The target is the mRNA interferase YafQ from Bacteroidota, possibly a single domain of it: MYQLEQTGKFKKDIKLAKKRGLDMRLLDEVVTHLVEKGSLPQKNKPHKLTGNYKGFWECHIQSDWLLVWEQDEAIRLITLTRTGTHSDLF

The starting binder is a nanobody of 119 residues: QVQLVESGGGLVQAGGSLRLSCAASGSISSDYIMGWYRQAPGKQRELVATINNDGSTHYADSVKGRFTISRDNAKNTVYLQMNSLKPEDTAVYYCRHLDFGSGEFRIYWGQGTQVTVSS

In silico complex, binder last:
């Protein structure tokens, strides 16, 4: 099981997701699985980012709803970094 | 901080009923999802039922029609009424609270309560 933290940008992203009416149960399911297992099933298409986001992970909560996080295996910490559409994040 | 205390687990015959309770205390925001997860031996923890702060509910297919989640706002307590229990329902049942008020995404788990359904 991992410890969970989040960034200030993630907190703002959550407020926007709520305002847009996105189904928070879906984000909840993904984050729970990630915290418990440190990985996600293939349906979420988890992968490492490159370039400016080197060192970050990304997955799909659903079509055009992304989650971006960092994962530190030494201290078993997951830091939720961003969530939203491709346009919001990139 | 949110603290969760489950109760109501136990041993029951197939076809019987149990009611689980989860009392929440501490700093509870108005933006939350509460629910129940379960974990059978050798299996992954799975969602059973959730209830949002607006009262909307969601159920796993395996429990639809048999289980009912409800909430008493005055007591900050969520209930899981489990009817027509089957041996396959045997698991540790965990209460879970997601708080996302003010953009804070915080997950809290109860200690779990054992439910055992004998044939």
């Amino acid at each position: 099981m991992y410890q969970l933290e989040q960034t200030g940008k993630f907190k703002k992203d959550i407020k926007l997701a709520k305002k847009r009416g996105l189904d928070m149960r879906l984000l909840d399911e993904v984050v729970t699985h990630l915290v418990e297992k440190g990985s996600l099933p293939q349906k979420n298409k988890p992968h490492k980012l490159t370039g400016n986001y080197k060192g970050f992970w990304e997955c799909h909560i659903q079509s055009d709803w992304l989650l971006v996080w960092e994962q530190d295996e030494a201290i078993r910490l997951i830091t939720l970094t961003r969530t939203g559409t491709h346009s919001d994040l990139f | 901080q949110v603290q969760l205390v489950e109760s109501g687990g136990g041993l029951v015959q197939a076809g019987g009923s149990l009611r689980l309770s989860c009392a929440a205390s501490g700093s509870i925001s108005s933006d939350y999802i509460m629910g129940w997860y379960r974990q059978a031996p050798g299996k992954q923890r799975e969602l059973v039922a959730t209830i949002n702060n607006d009262g909307s509910t969601h159920y796993a297919d395996s429990v639809k029609g048999r289980f009912t989640i409800s909430r008493d706002n005055a007591k900050n307590t969520v209930y899981l009424q489990m009817n027509s229990l089957k041996p396959e329902d045997t698991a540790v049942y965990y209460c879970r609270h997601l708080d996302f008020g003010s953009g804070e995404f915080r997950i809290y788990w109860g200690q779990g309560t054992q439910v055992t359904v004998s044939s």

The site is mostly helical, spanning target Phe10 to Lys18 and Met24 to Lys37, with Leu4 and Gln6 contributed by strand structure. It mixes hydrophobic and charged side chains, and the nanobody meets it with all three CDR loops and part of its framework. Numbering runs sequentially along each chain and follows no antibody scheme. All structures and binding effects here are computed predictions, not experimental findings. Each trial mutates the parent sequence, meaning the best design so far.

Trial 1 is the p.Thr50Ser, p.Leu98Pro variant, predicted to bind far less tightly than the parent sequence. In the parent, CDR2 Thr50 grazes target Arg25 and CDR3 Leu98 rests against target Asp28. The variant cannot be placed reliably. Proline may distort CDR3, but neither mutation is tested alone.

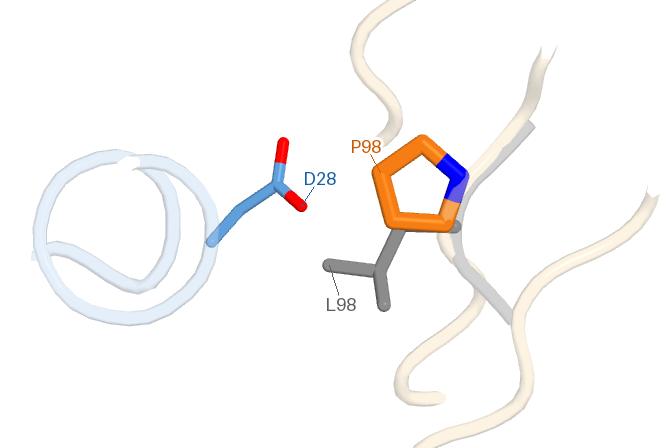
Binder p.Leu98Pro beside target Asp28, with the old side chain gray, the new one orange and the target residue blue. Here and below, any dashes link polar atoms that lie close in one sampled model; the text counts only contacts that most of the models share.

In trial 2, modeling suggests that p.Thr50Trp with p.Leu98Arg costs much of the affinity. No dependable binding mode emerges. Arginine might seem a natural partner for target Asp28, but both replacements are larger and could crowd this helix.

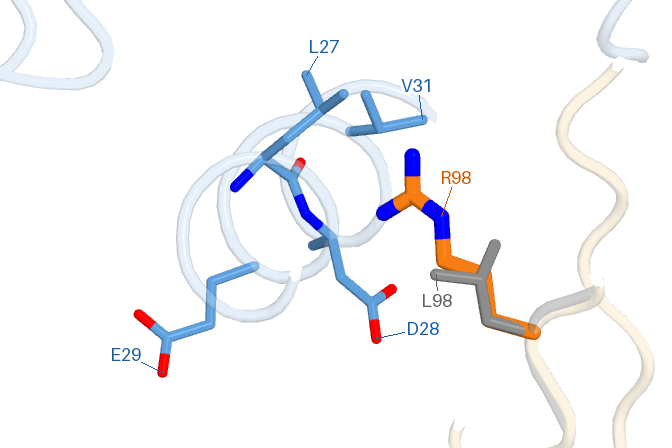
Binder p.Leu98Arg, overlaid on the parent's pose, with target Leu27, Asp28, Glu29 and Val31.

The expected effect of p.Asp31Asn, in trial 3, is much weaker binding. CDR1 Asp31 forms a salt bridge with target Lys18. Asparagine keeps the shape but removes the charge, so although the new geometry is uncertain, that ion pair probably matters.

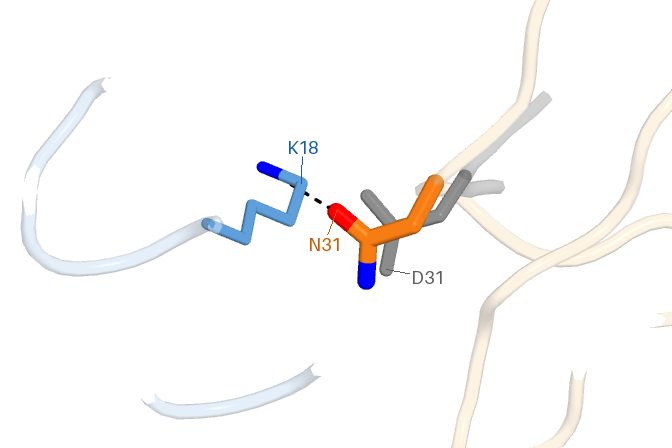
Binder p.Asp31Asn with target Lys18.

After p.Arg96Tyr and p.Phe100Tyr in trial 4, the binder is predicted to hold the target more loosely. Binder Arg96 makes a salt bridge to target Asp28 and a hydrogen bond to Thr32, while binder Phe100 lies against target Lys18 and Met24. The new contacts are unresolved; either the lost charge or a hydroxyl in nonpolar surroundings could be responsible.

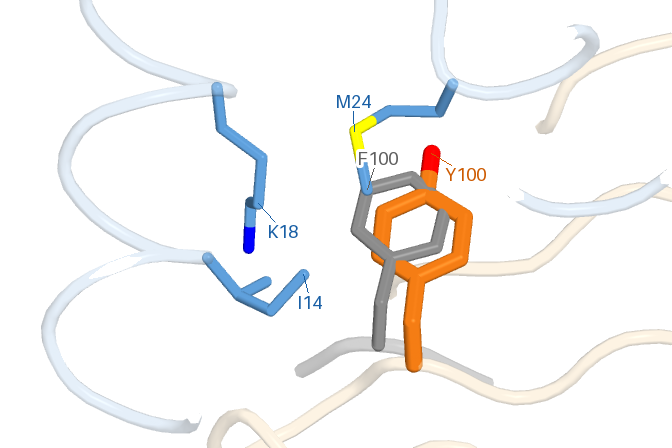
Binder p.Phe100Tyr with target Ile14, Lys18 and Met24.

Should p.Arg96Ser be made, as in trial 5, recognition is expected to deteriorate. The complex is uncertain, but serine is short and neutral, and presumably cannot replace arginine's links to target Asp28 and Thr32.

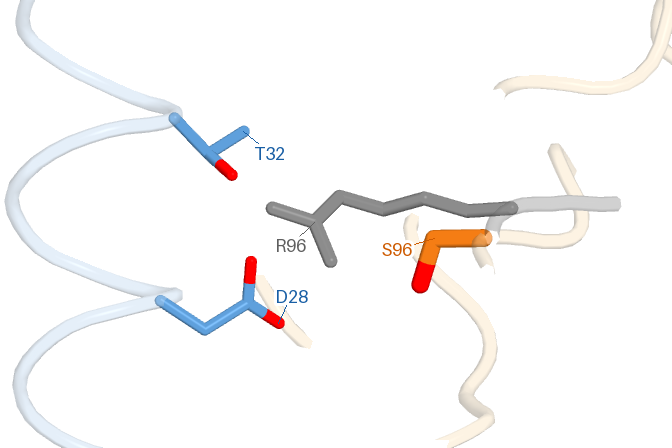
Binder p.Arg96Ser with target Asp28 and Thr32.

Checked in silico, trial 6, p.Leu98Tyr with p.Phe100Leu, looks like a large downgrade. The original side chains cover target Asp28, Lys18 and Met24, and the variant finds no clear seat. Enlarging one while shrinking the other may spoil the fit.

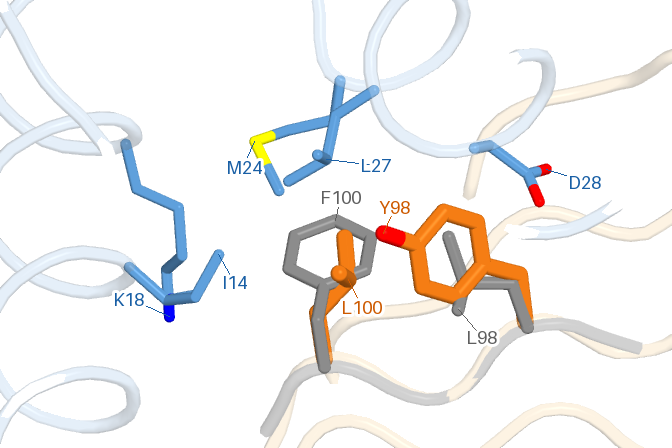
Binder p.Leu98Tyr and p.Phe100Leu, overlaid on the parent's pose, with target Ile14, Lys18, Met24, Leu27 and Asp28.

Trial 7, the p.His58Tyr, p.Arg96Leu variant, is computed to bind far less tightly. CDR2 His58 both leans on target Arg25 and hydrogen-bonds to it. No trustworthy structure shows whether tyrosine can do likewise, and leucine cannot form a salt bridge with target Asp28, so both mutations may contribute.

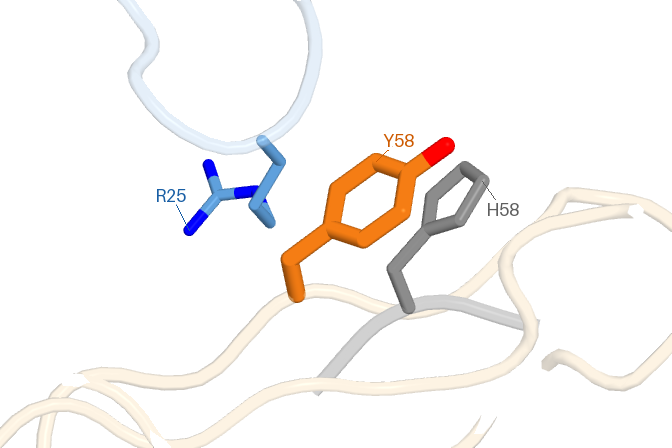
Binder p.His58Tyr with target Arg25.

Modeling of trial 8 suggests that, upon p.His58Trp, the binder loses affinity. Its placement is doubtful, but the larger ring plausibly fails to reproduce histidine's hydrogen bond and fit at target Arg25.

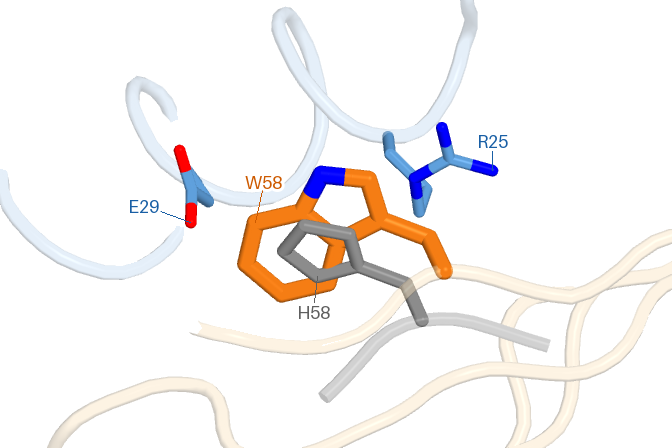
Binder p.His58Trp with target Arg25 and Glu29.

In trial 9, the predicted effect of p.Gly103Asp is much weaker binding. CDR3 Gly103 only brushes target Gln6, Lys11, Ile14 and Lys15. An acid might suit those lysines, yet the variant has no well-defined position. The loop may lack room for a side chain here.

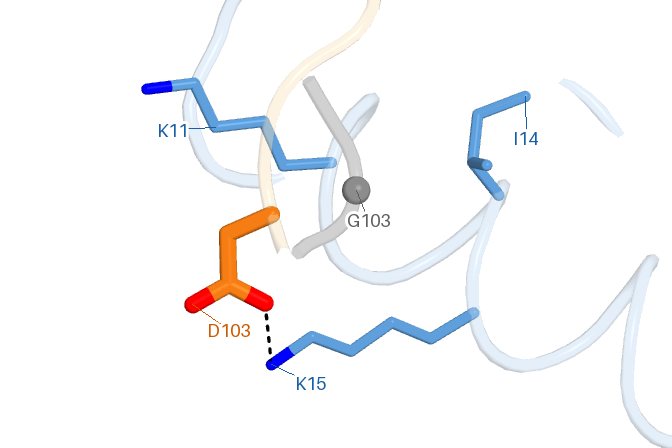
Binder p.Gly103Asp with target Lys11, Ile14 and Lys15.

After p.Gly103Ser in trial 10, the modeled hold on the target is far looser. Again the arrangement is unresolved. Since even a small, neutral replacement fares badly, tight space or a backbone shape that favors glycine is a likelier explanation than charge.

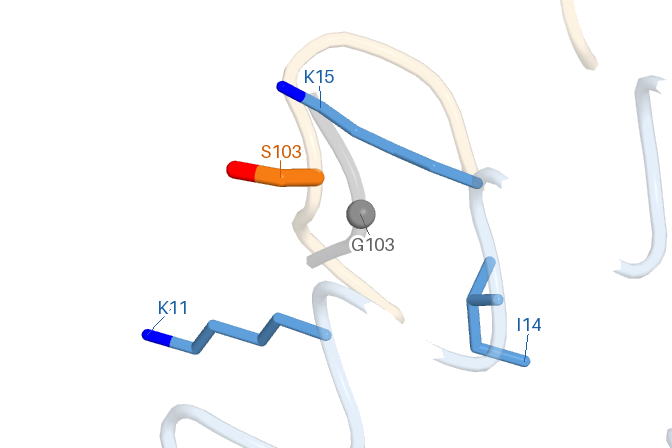
Binder p.Gly103Ser with target Lys11, Ile14 and Lys15.

If p.Phe100Val is made, as in trial 11, predicted recognition deteriorates sharply. The new contacts cannot be assigned, but valine is probably too short to cover target Met24 and the hydrocarbon stem of Lys18 as the ring does.

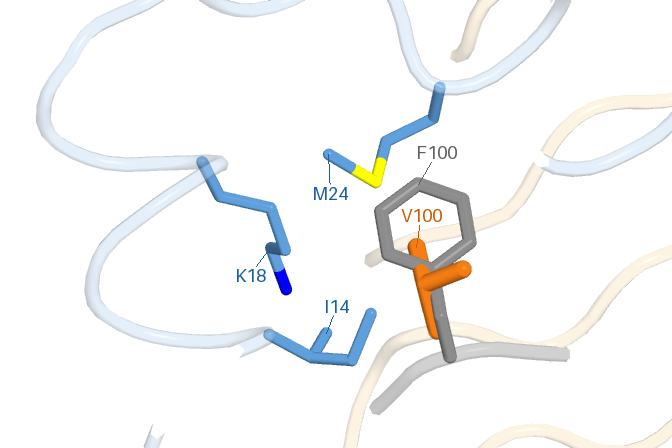
Binder p.Phe100Val with target Ile14, Lys18 and Met24.

Checked computationally, p.Ser102Thr in trial 12 looks like a wash. Either side chain only skims target Lys15. Elsewhere, binder Phe100 gains a backbone hydrogen bond to target Lys18, while binder Arg45 loses its salt bridge to target Glu36 and binder His58 its hydrogen bond to target Arg25. These shifts may offset one another, and the starting design remains the parent sequence.

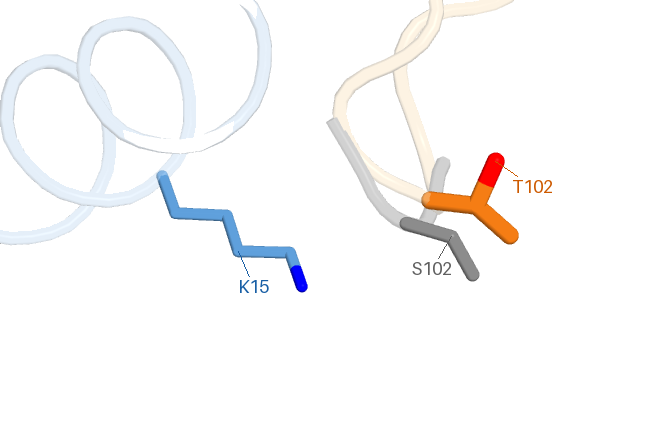
Binder p.Ser102Thr with target Lys15.

Trial 13, the p.Asn52Leu, p.Ile107Ser variant, is predicted to bind less tightly. CDR2 Asn52 has no consistent partner, while CDR3 Ile107 lightly touches target Leu4, Asp28, Val31 and Thr32. Serine may remove useful nonpolar surface, though an uncertain complex and paired mutations leave the cause open.

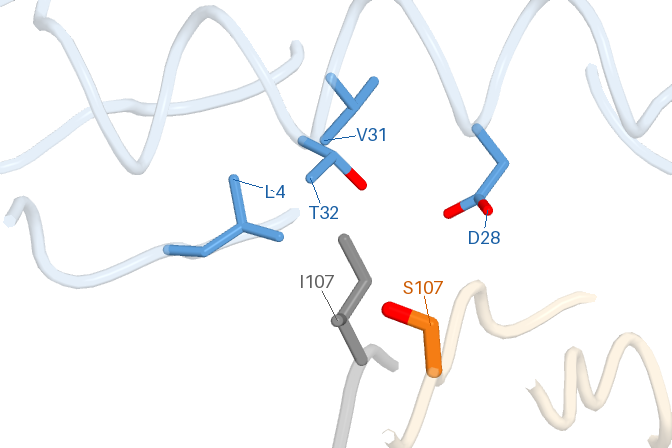
Binder p.Ile107Ser with target Leu4, Asp28, Val31 and Thr32.

For trial 14, modeling suggests that with p.Glu104Ser and p.Ile107Leu the binder gains affinity. Binder Glu104 lies along target Lys11 and forms a salt bridge with it, whereas Ser104 merely grazes target Gln6. Binder Leu107, branched differently from isoleucine, now sits against target Leu4. Better hydrophobic packing may outweigh the lost ion pair, but neither mutation is isolated. Both enter the parent sequence.

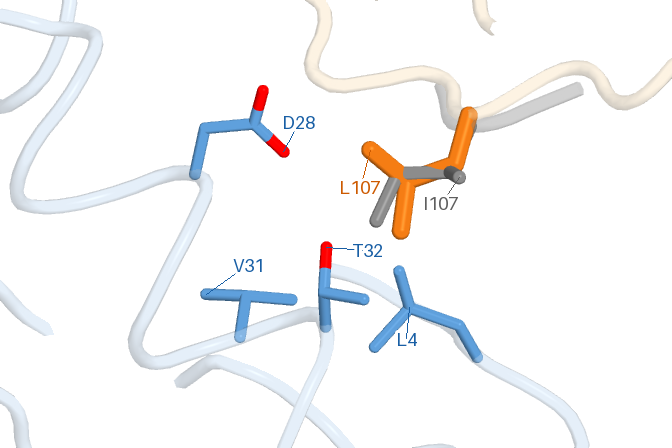
Binder p.Ile107Leu with target Leu4, Asp28, Val31 and Thr32.

The expected effect of p.Gly103Phe with p.Phe105Trp, in trial 15, is far weaker binding than the new parent's. Binder Phe105 nestles among target Phe10, Leu27 and Val31 and makes a backbone hydrogen bond to target Gln6. The variant yields no convincing complex. Losing glycine could suffice, given trials 9 and 10, so tryptophan's own effect is unknown.

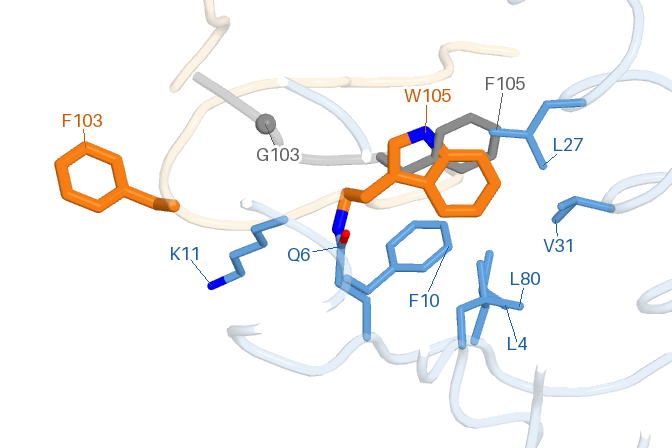
Binder p.Phe105Trp and p.Gly103Phe with target Leu4, Gln6, Phe10, Lys11, Leu27, Val31 and Leu80.

After p.Asn52Gln and p.Ser102Asp in trial 16, the binder is predicted to hold on more tightly. The longer Gln52 just reaches target Asp23 and Arg25, and binder Asp102 brushes target Lys11 as well as Lys15. Such light contacts explain little, although an acid near these lysines may add electrostatic attraction. Both mutations are carried forward.

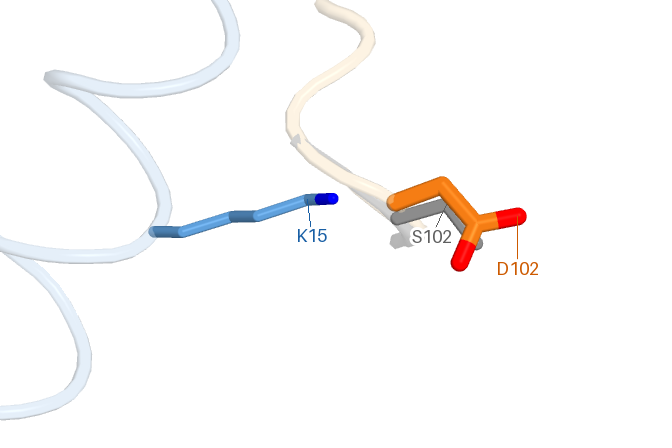
Binder p.Ser102Asp with target Lys15.

Should p.Phe105Ile be made, as in trial 17, recognition is expected to improve. In the parent sequence, the ring contacts target Phe10, Ile14, Leu27, Val31 and Leu80. Isoleucine instead fits against target Leu4, Gln6 and Phe10, keeping the backbone hydrogen bond to Gln6. Binder Ser104 gains a hydrogen bond to target Lys11, while binder Leu107 loses its packing with target Leu4. The smaller, branched side chain may let the loop settle better beside the strand. The mutation is kept.

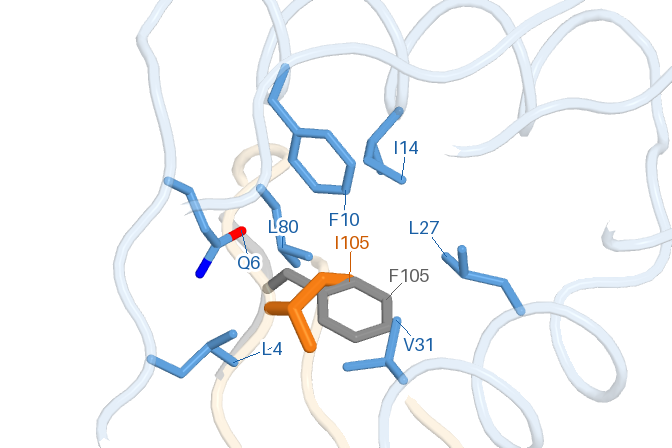
Binder p.Phe105Ile with target Leu4, Gln6, Phe10, Ile14, Leu27, Val31 and Leu80.

The best design overall carries p.Asn52Gln, p.Ser102Asp, p.Glu104Ser, p.Phe105Ile and p.Ile107Leu. Its interface is modeled with confidence, and it is predicted to bind far better than the starting nanobody.

Its sequence is: QVQLVESGGGLVQAGGSLRLSCAASGSISSDYIMGWYRQAPGKQRELVATIQNDGSTHYADSVKGRFTISRDNAKNTVYLQMNSLKPEDTAVYYCRHLDFGDGSIRLYWGQGTQVTVSS

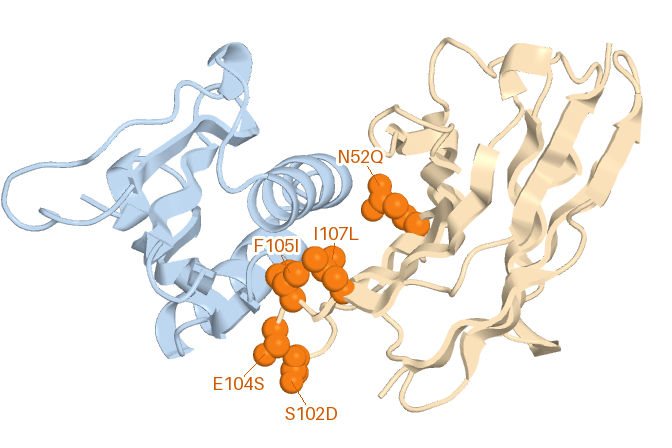
The whole final complex, with the target pale blue, the binder pale orange and the side chains that differ from the start as orange spheres.

The predictions favor a binder that matches this target's charges, with Asp31 for target Lys18 and Arg96 for target Asp28 and Thr32. They also favor compact His58 against target Arg25, Leu98 against target Asp28, and the Phe100 ring across target Ile14, Lys18 and Met24. Other contacts are present but never varied: binder Ile33 covers target Met24, Arg25 and Asp28, framework Tyr37 meets target Thr32, and framework Arg45 pairs with target Glu36.

Further along CDR3, the preference is for medium-sized aliphatic side chains, with Ile105 at target Leu4, Gln6 and Phe10, and Leu107 at target Val35. Small, polar Ser104, acidic Asp102 and CDR2 Gln52 also suit the modeled binder, though they, like Leu107, are supported only by paired mutations. The predictions argue against neutralizing binder position 31 or 96, enlarging His58, shrinking Phe100 or replacing Gly103, and, less certainly, against changing Leu98.